A minibinder against an isochorismatase-like domain-containing protein

The target was an isochorismatase-like domain-containing protein with this sequence: MKVGNFSEQDVYNLSRKAYNEGNAQFEIITDKCALLVIDMQNEFVKPHWSPDWVPEATRQVPRIKRLIEHCRNKNIPVIFTVYSKTHNYLDRPITGKFMPGRYSELDIDFSQFYVEGRVWHELTPKEGEIVIKKSSYGAFYDTPLETILKNMGKDTVIISGTVTNFCCGATARQAYERSFKVIFGSDVTSSDDPEMQEPELKVLRKGFAKVLTSDEIIEALD

The starting binder was a helical miniprotein of 84 residues: GYDFSNEDEMFFAIMVELSALSNAWDEMRANGASDDDLLDEAIDQYDDFMEKYGDDIDLDRLYDSLRDFLKDQGYEEFLPYLER

The predicted pose of the binder on its target:
């Protein structure tokens, strides 16, 4: 094809190829990687407890656990995030005022949720592993994460956790904009609506990340 | 119904059951329940689960998850009362 001769179908075929196969062309270097475990906390993972429960996040726990164990065995840093209510909300965008949750019509007491941001017990951070309390969706937003990763000598982040198209996807975009190589785990991230998983994976695959299964990530980190 | 040939579905079903027990225990403790009351609830929920799924579930996986749950909750001594 030549400049000036691209048909409508030509450009859609190129775009669809990128959405389905991905564009990222970087080598994965084990010593440059850190694993991010995003918001695998009781509010999202513990069945029945919170109105924000993500059932797919519970289903994925065994796959994330296996990925964490592999990273630990390879001396790849594992960094956890939790969303929690801190500093009387002075440390976050005014989300409740402008973006009320889907539960604004529920007559329930939300005061018990997001107080500690406890990681799900099957995924308990080891002594010395970093846990970052987040005030918003993306893990880099007003946190020390970028400084920590750079001081560790890491240029590649592996993203796992929940929610795929919110905290995980926002983190992927933030990492990209900060010149990190991004690996996004397709079966170690989960959405609060399963139908939203593949659309987000397509966007990330085309423009931001290598999108890989946990098995593909583990193999690449040999 | 669950497809227990899928390991993720089996894990999910077990976690759903154990979390229901944990939530019941939280309410019972808030109302002054004794350790014996907690054990009785665990036995009742275990028996109900086994009546529904006992023929289809991988008992080794269930037992491992139950042990980890009881240890996390501080009631590992309950385990012998829930084993078959």
């Amino acid at each position: 094809m030549k400049v000036g001769n691209f048909s409508e179908q030509d450009v859609y075929n190129l775009s669809r190829k990128a959405y389905n196969e991905g564009n990222a062309q970087f080598e994965i270097i084990t010593d440059k990687c850190a694993l991010l475990v995003i918001d695998m906390q009781n509010e999202f993972v513990k069945p029945h407890w919170s109105p924000d429960w993500v059932p797919e996040a519970t289903r994925q726990v065994p796959r994330i656990k296996r990925l964490i164990e592999h990273c630990r065995n390879k001396n790849i840093p594992v960094i956890f995030t939790v969303y929690s209510k801190t500093h009387n909300y002075l440390d976050r965008p005014i989300t409740g005022k402008f973006m009320p949750g889907r539960y604004s019509e529920l007559d329930i007491d939300f005061s018990q949720f997001y107080v500690e941001g406890r990681v799900w017990h099957e995924l308990t951070p080891k002594e010395g592993e970093i846990v970052i309390k987040k005030s918003s969706y993306g893990a880099f937003y007003d946190t020390p994460l970028e400084t920590i990763l750079k001081n560790m000598g890491k240029d590649t982040v592996i993203i796992s956790g929940t929610v795929t198209n919110f905290c995980c996807g926002a983190t992927a975009r933030q990492a990209y904009e900060r010149s990190f190589k991004v690996i996004f785990g397709s079966d170690v991230t989960s959405s609060d609506d399963p139908e939203m998983q593949e659309p987000e994976l397509k966007v990330l695959r085309k423009g931001f990340a290598k999108v890989l299964t946990s098995d593909e990530i583990i193999e690449a980190l040999d | 119904g669950y497809d227990f040939s899928n390991e993720d579905e089996m894990f999910f079903a077990i976690m759903v059951e154990l979390s229901a027990l944990s939530n019941a225990w939280d309410e019972m403790r808030a109302n002054g329940a004794s350790d014996d009351d907690l054990l009785d609830e665990a036995i009742d929920q275990y028996d109900d689960f086994m009546e529904k799924y006992g023929d289809d579930i991988d008992l080794d996986r269930l037992y491992d998850s139950l042990r980890d749950f009881l240890k996390d909750q501080g009631y590992e001594e309950f385990l012998p009362y829930l084993e078959r």

The target site under study comprised a helical stretch bearing P55, T58, R59, V61, P62 and R63, together with loops bearing K46, P47, H48, W53, W120, H121 and E122. All structures and binding outcomes described here were computed predictions, not measurements. Each round mutated the best design so far, called the parent sequence, and was compared with it.

In round 1, V16M and A20V on the binder brought predicted binding down relative to the starting sequence. Both mutations enlarged nonpolar side chains on helix 1. Neither the parent nor the variant could be placed reliably on the target, so contacts offered no explanation. The pair was dropped.

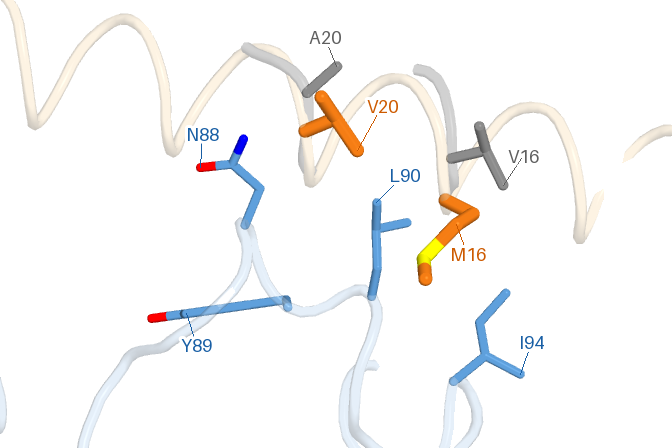
V16M and A20V near target N88, Y89, L90 and I94, with the parent overlaid on the variant's pose, old side chains in gray, new ones in orange and target residues in blue. These views use one predicted model apiece and draw its polar contacts as dashes; only those that persist from model to model count as bonds in the text.

After S22W and N23F in round 2, modelled binding was worse than that of the parent sequence. Two small polar residues on helix 1 had become large aromatics. Such rings can bury much surface if they meet a matching hollow, but no definite binding mode emerged, and neither was kept.

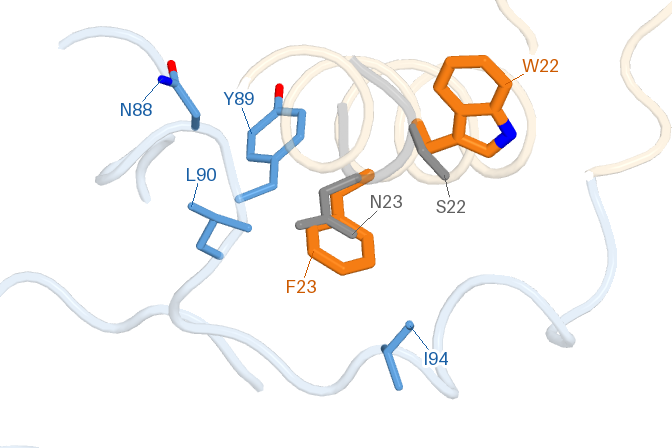
S22W and N23F near target N88, Y89, L90 and I94, with the parent overlaid on the variant's pose.

The model suggested that F12L and S19T, in round 3, left affinity lower than before. Helix 1 lost an aromatic ring at one position and gained a methyl group at the other. Its placement remained uncertain, and the parent sequence stood.

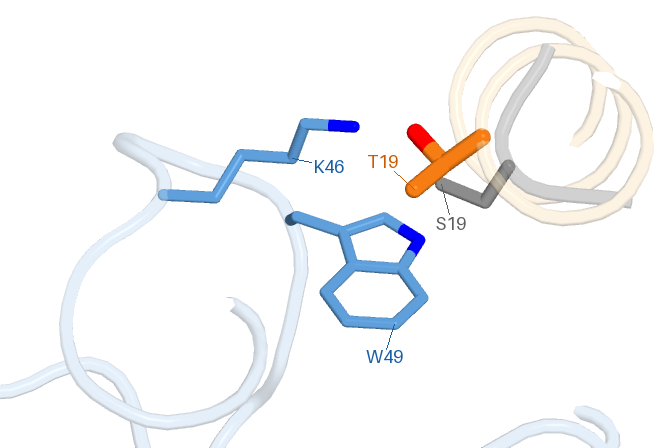
S19T near target K46 and W49, with the parent overlaid on the variant's pose.

Round 4 evaluated V16I and S22D, and the predicted effect on binding was unfavorable. The pair added a little bulk and a negative charge to helix 1. There were no dependable contacts from which to read a cause, and both mutations were set aside.

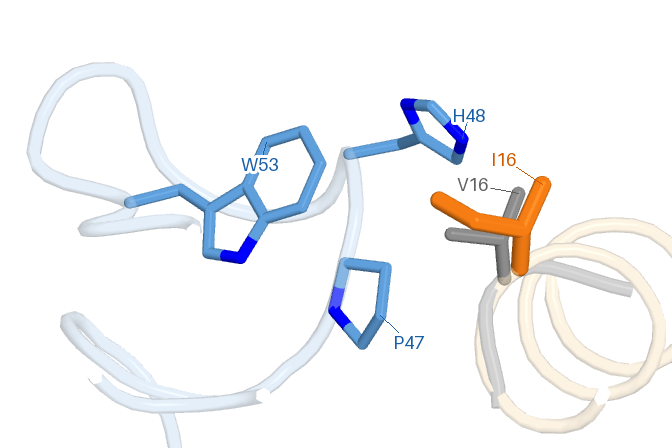
V16I beside target P47, H48 and W53.

On the prediction for round 5, F12T and M15P would make binding weaker. Two large hydrophobic side chains were removed, and proline, which lacks a backbone amide hydrogen, may also have disturbed helix 1. The complex was again poorly defined, and the starting sequence remained the parent.

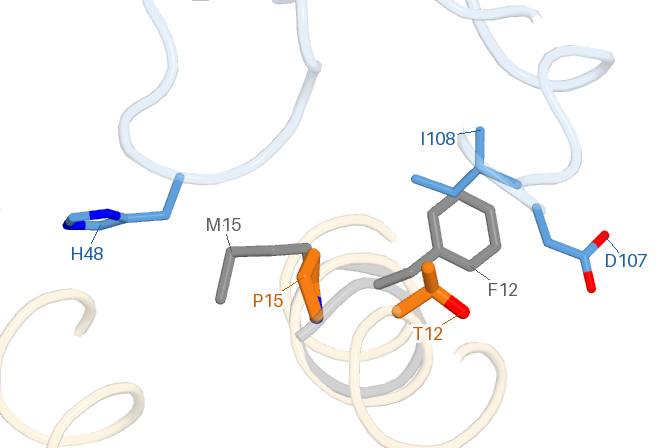
F12T and M15P near target H48, D107 and I108, with the parent overlaid on the variant's pose.

When the binder took on F11Y in round 6, the computed result was an improvement in binding. The previously unsettled binder now had a defined position, with Y11 of helix 1 lying against target T58, V61, P62 and E122 and hydrogen bonding to W120 and E122. Tyrosine differs from phenylalanine only by a hydroxyl, so these directional bonds probably helped fix the ring in place. F11Y was carried forward.

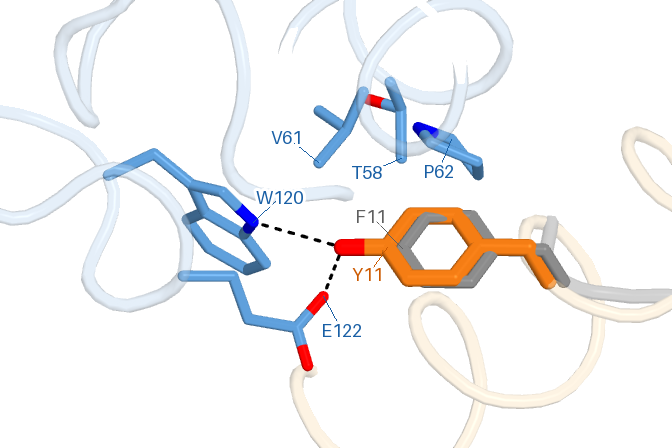
F11Y among target T58, V61, P62, W120 and E122.

In round 7, S22E and S65H moved predicted binding up from the parent sequence. On helix 1, a hydrogen bond from S22 to target K46 became a salt bridge from E22. On helix 3, S65 had lacked a stable partner, whereas H65 hydrogen bonded to target E122. Either contact could have supplied the gain, and both mutations were retained.

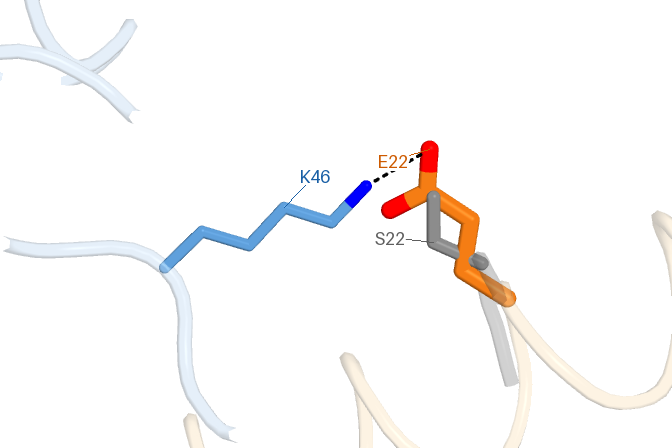
S22E beside target K46.

Modelled binding after D72R, in round 8, was better than that of the parent sequence. D72 on helix 3 had only grazed target H121, while R72 both rested against it and formed a hydrogen bond. Arginine's length and hydrogen bond donors apparently suited a partner that aspartate could hardly reach. D72R joined the parent sequence.

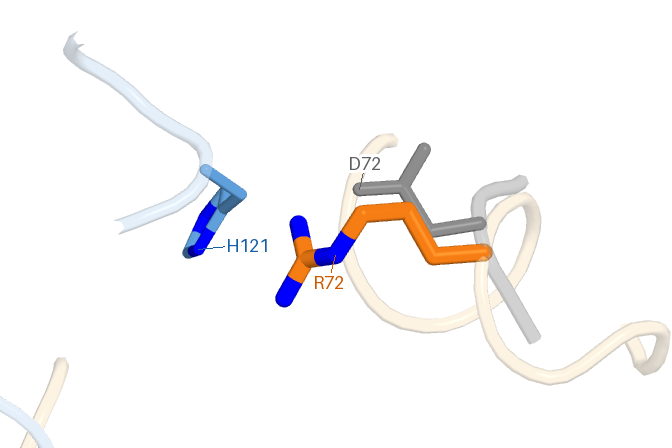
D72R beside target H121.

For round 9, the model suggested that D8E and V16I left affinity far lower than before. Binder D8 had lain against target R59 and formed a salt bridge with R63, while binder V16 had fitted against target P47 and W53, with a backbone hydrogen bond to H48. In the variant the binder shifted, leaving E8 without a lasting partner and I16 against target I108, F110 and F113, with a backbone hydrogen bond to Q112. The original fit seemed intolerant of even slightly longer side chains, although the two effects could not be separated. Both mutations were rejected.

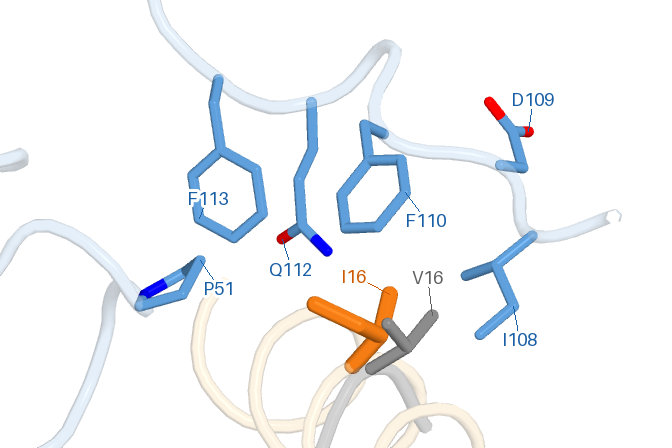
V16I near target I108, F110, Q112 and F113, with the parent overlaid on the variant's pose.

F12R and S19T were evaluated in round 10, and the prediction was strongly unfavorable. Binder F12 had nestled among target W53, P55, T58 and R59, and binder S19 had touched target P47. The variant had no reliable placement. Replacing the ring with a positive charge beside target R59 was a plausible cause, but S19T was never tested alone and may have contributed. The parent sequence was unchanged.

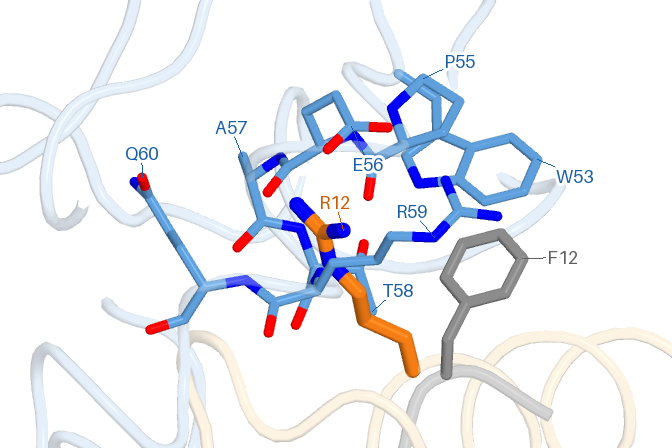
F12R near target W53, P55, T58 and R59, with the variant overlaid on the parent's pose.

By the prediction for round 11, D8E and R72Y would make binding much weaker. E8 kept the salt bridge to target R63 but leaned on that residue instead of R59. Y72 gave up target H121 for packing against R118. Elsewhere, binder R61 gained packing and a salt bridge with target E122, while approaching the like charge of target K65. The new contacts apparently did not repay the losses, and the pair was discarded.

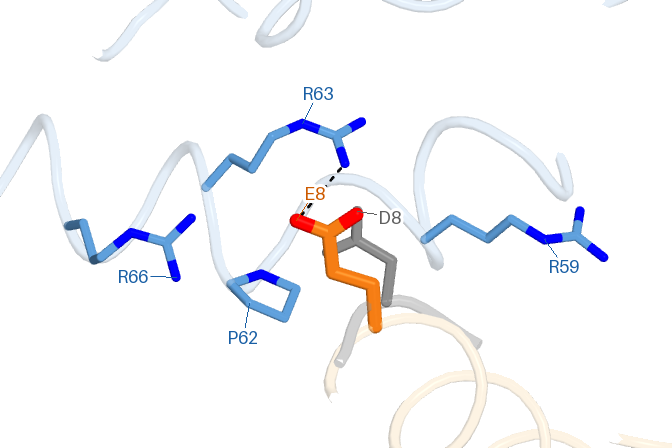
D8E near target R59, P62, R63 and R66.

With R72Y alone, in round 12, the expected result was a loss of binding. The packing and hydrogen bond to target H121 disappeared, and the tyrosine found no consistent partner, although binder H65 regained a hydrogen bond to target E122 that had lapsed in the parent. The loss was smaller than in round 11, which implied that D8E had carried a cost of its own there. R72 stayed.

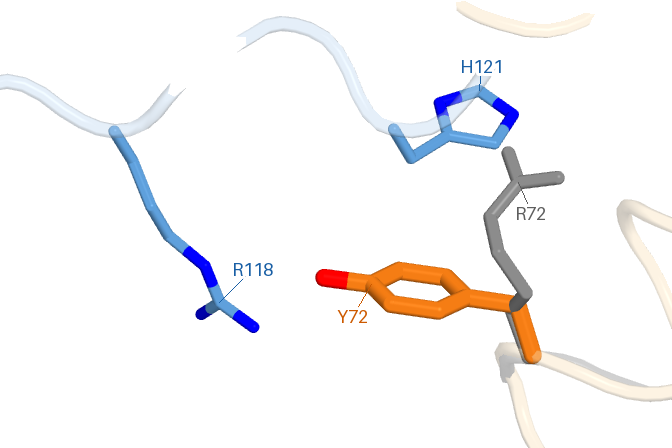
R72Y near target R118 and H121.

In round 13, E9Y sent predicted binding sharply down from the parent sequence. E9 on helix 1 had lain along target R59 and formed a salt bridge with it. With neutral, bulky tyrosine in its place, the binder could no longer be positioned with confidence, suggesting that the charge pair helped orient the helix. E9 was retained.

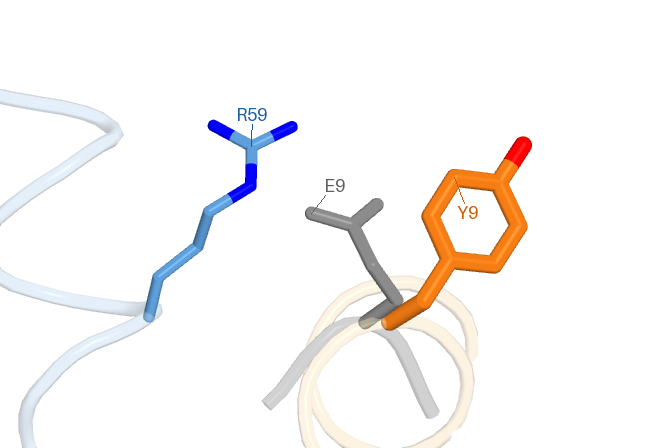
E9Y beside target R59, with the variant overlaid on the parent's pose.

Computed binding after Y11D, in round 14, was far worse than that of the parent sequence. Y11 had contacted target V61, P62 and E122 and hydrogen bonded to W120 and E122, whereas D11 reached only P62. Binder M15 moved from target W120 to V61, and binder D8 lost its packing against target R59. Aspartate was probably too short to stand in for the ring, and its charge ill suited to target E122. The tyrosine was kept.

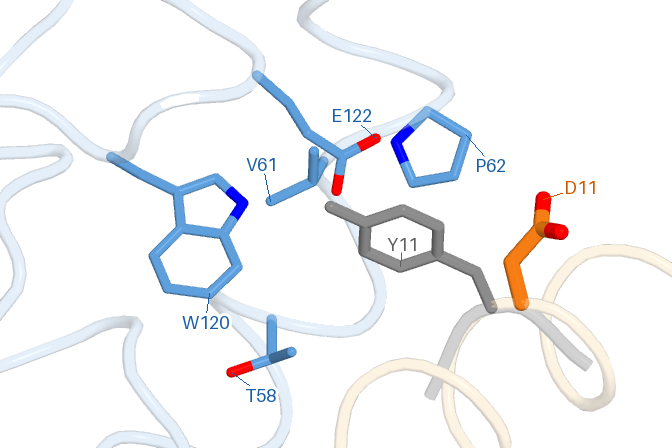
Y11D among target T58, V61, P62, W120 and E122.

The model indicated that V16N, in round 15, left affinity much lower than before. Valine had offered a compact nonpolar surface to the rings of target P47 and W53, and with asparagine the binding mode became uncertain. The two residues are similar in size, so the cost of burying a polar amide was a likely cause. The mutation was dropped.

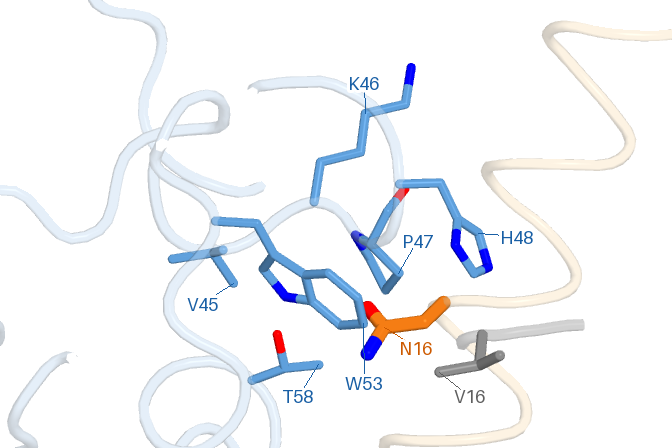
V16N near target P47, H48 and W53, with the variant overlaid on the parent's pose.

Round 16 evaluated R61Y and H65F, both on helix 3, and the predicted effect was favorable. R61 had made no persistent contact, and Y61 just brushed target P62. H65 had only skimmed target E122 in this parent, whereas F65 packed against it. The rings may have covered the edge of the site better, and removing a positive charge may have suited this basic surface, but neither mutation was isolated. Both entered the parent sequence.

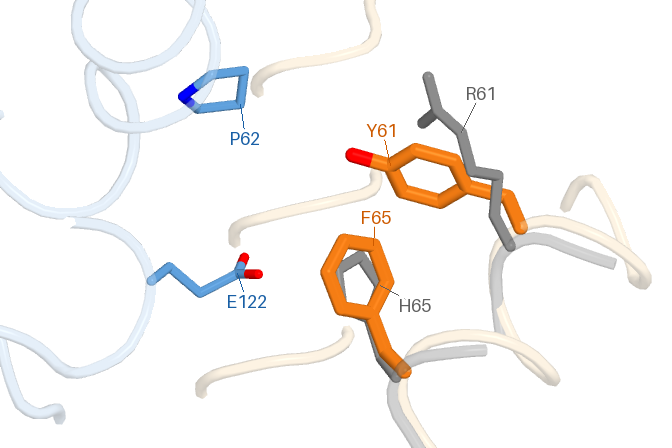
R61Y and H65F near target P62 and E122.

On the prediction for round 17, R72M would make binding weaker. Methionine still lay against target H121 but made no hydrogen bond, and added packing between binder E9 and target R59 did not make up the difference. Aspartate, tyrosine and methionine had all lacked that bond and all fared worse than arginine, suggesting that the position needed a well-placed polar group as well as reach. R72 was kept.

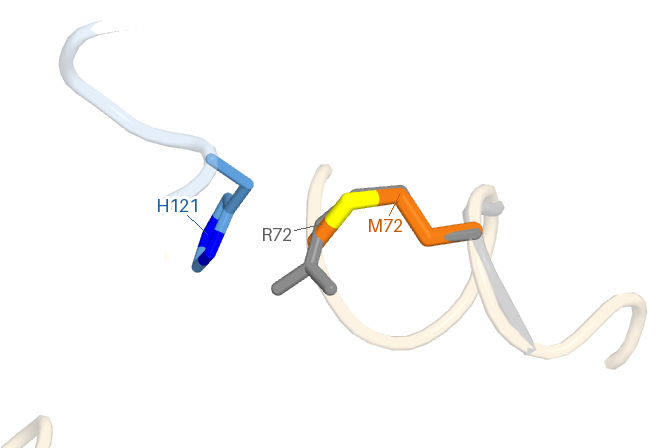
R72M beside target H121.

The best design overall was that of round 16: GYDFSNEDEMYFAIMVELSALENAWDEMRANGASDDDLLDEAIDQYDDFMEKYGDDIDLDYLYDFLRDFLKRQGYEEFLPYLER

It differed from the start by F11Y, S22E, R61Y, S65F and D72R. Its predicted binding was far better, and its interface was modelled with confidence.

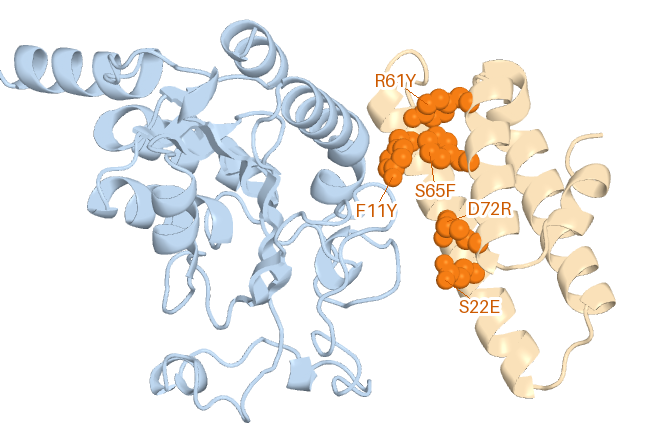
The whole final complex, with the target in pale blue, the binder in pale orange and the side chains that differ from the start as orange spheres.

For this target, the predictions favored a binder whose helix 1 supplied an aromatic and nonpolar core. Binder Y11 covered target T58, V61, P62 and E122 and hydrogen bonded to W120, outperforming both phenylalanine and aspartate. Binder F12 lay against target W53, P55, T58 and R59, and a compact valine at position 16 met target P47 and W53. Binder E7, M15 and S19 added packing, although their separate contributions were not tested.

Around that core, the predictions favored acidic side chains facing the target's basic ones, with binder D8, E9 and E22 paired with target R63, R59 and K46, respectively. On helix 3 they favored arginine at position 72, reaching target H121, and, as a pair, aromatic residues at 61 and 65 near target P62 and E122. They argued against lengthening the acid at 8, exchanging the acid at 9 for a ring, placing a short charged residue at 11 or a polar one at 16, and giving up the hydrogen bond at 72. Replacing F12, putting proline at 15 and enlarging V16 also accompanied predicted losses, though each was tried only alongside another mutation.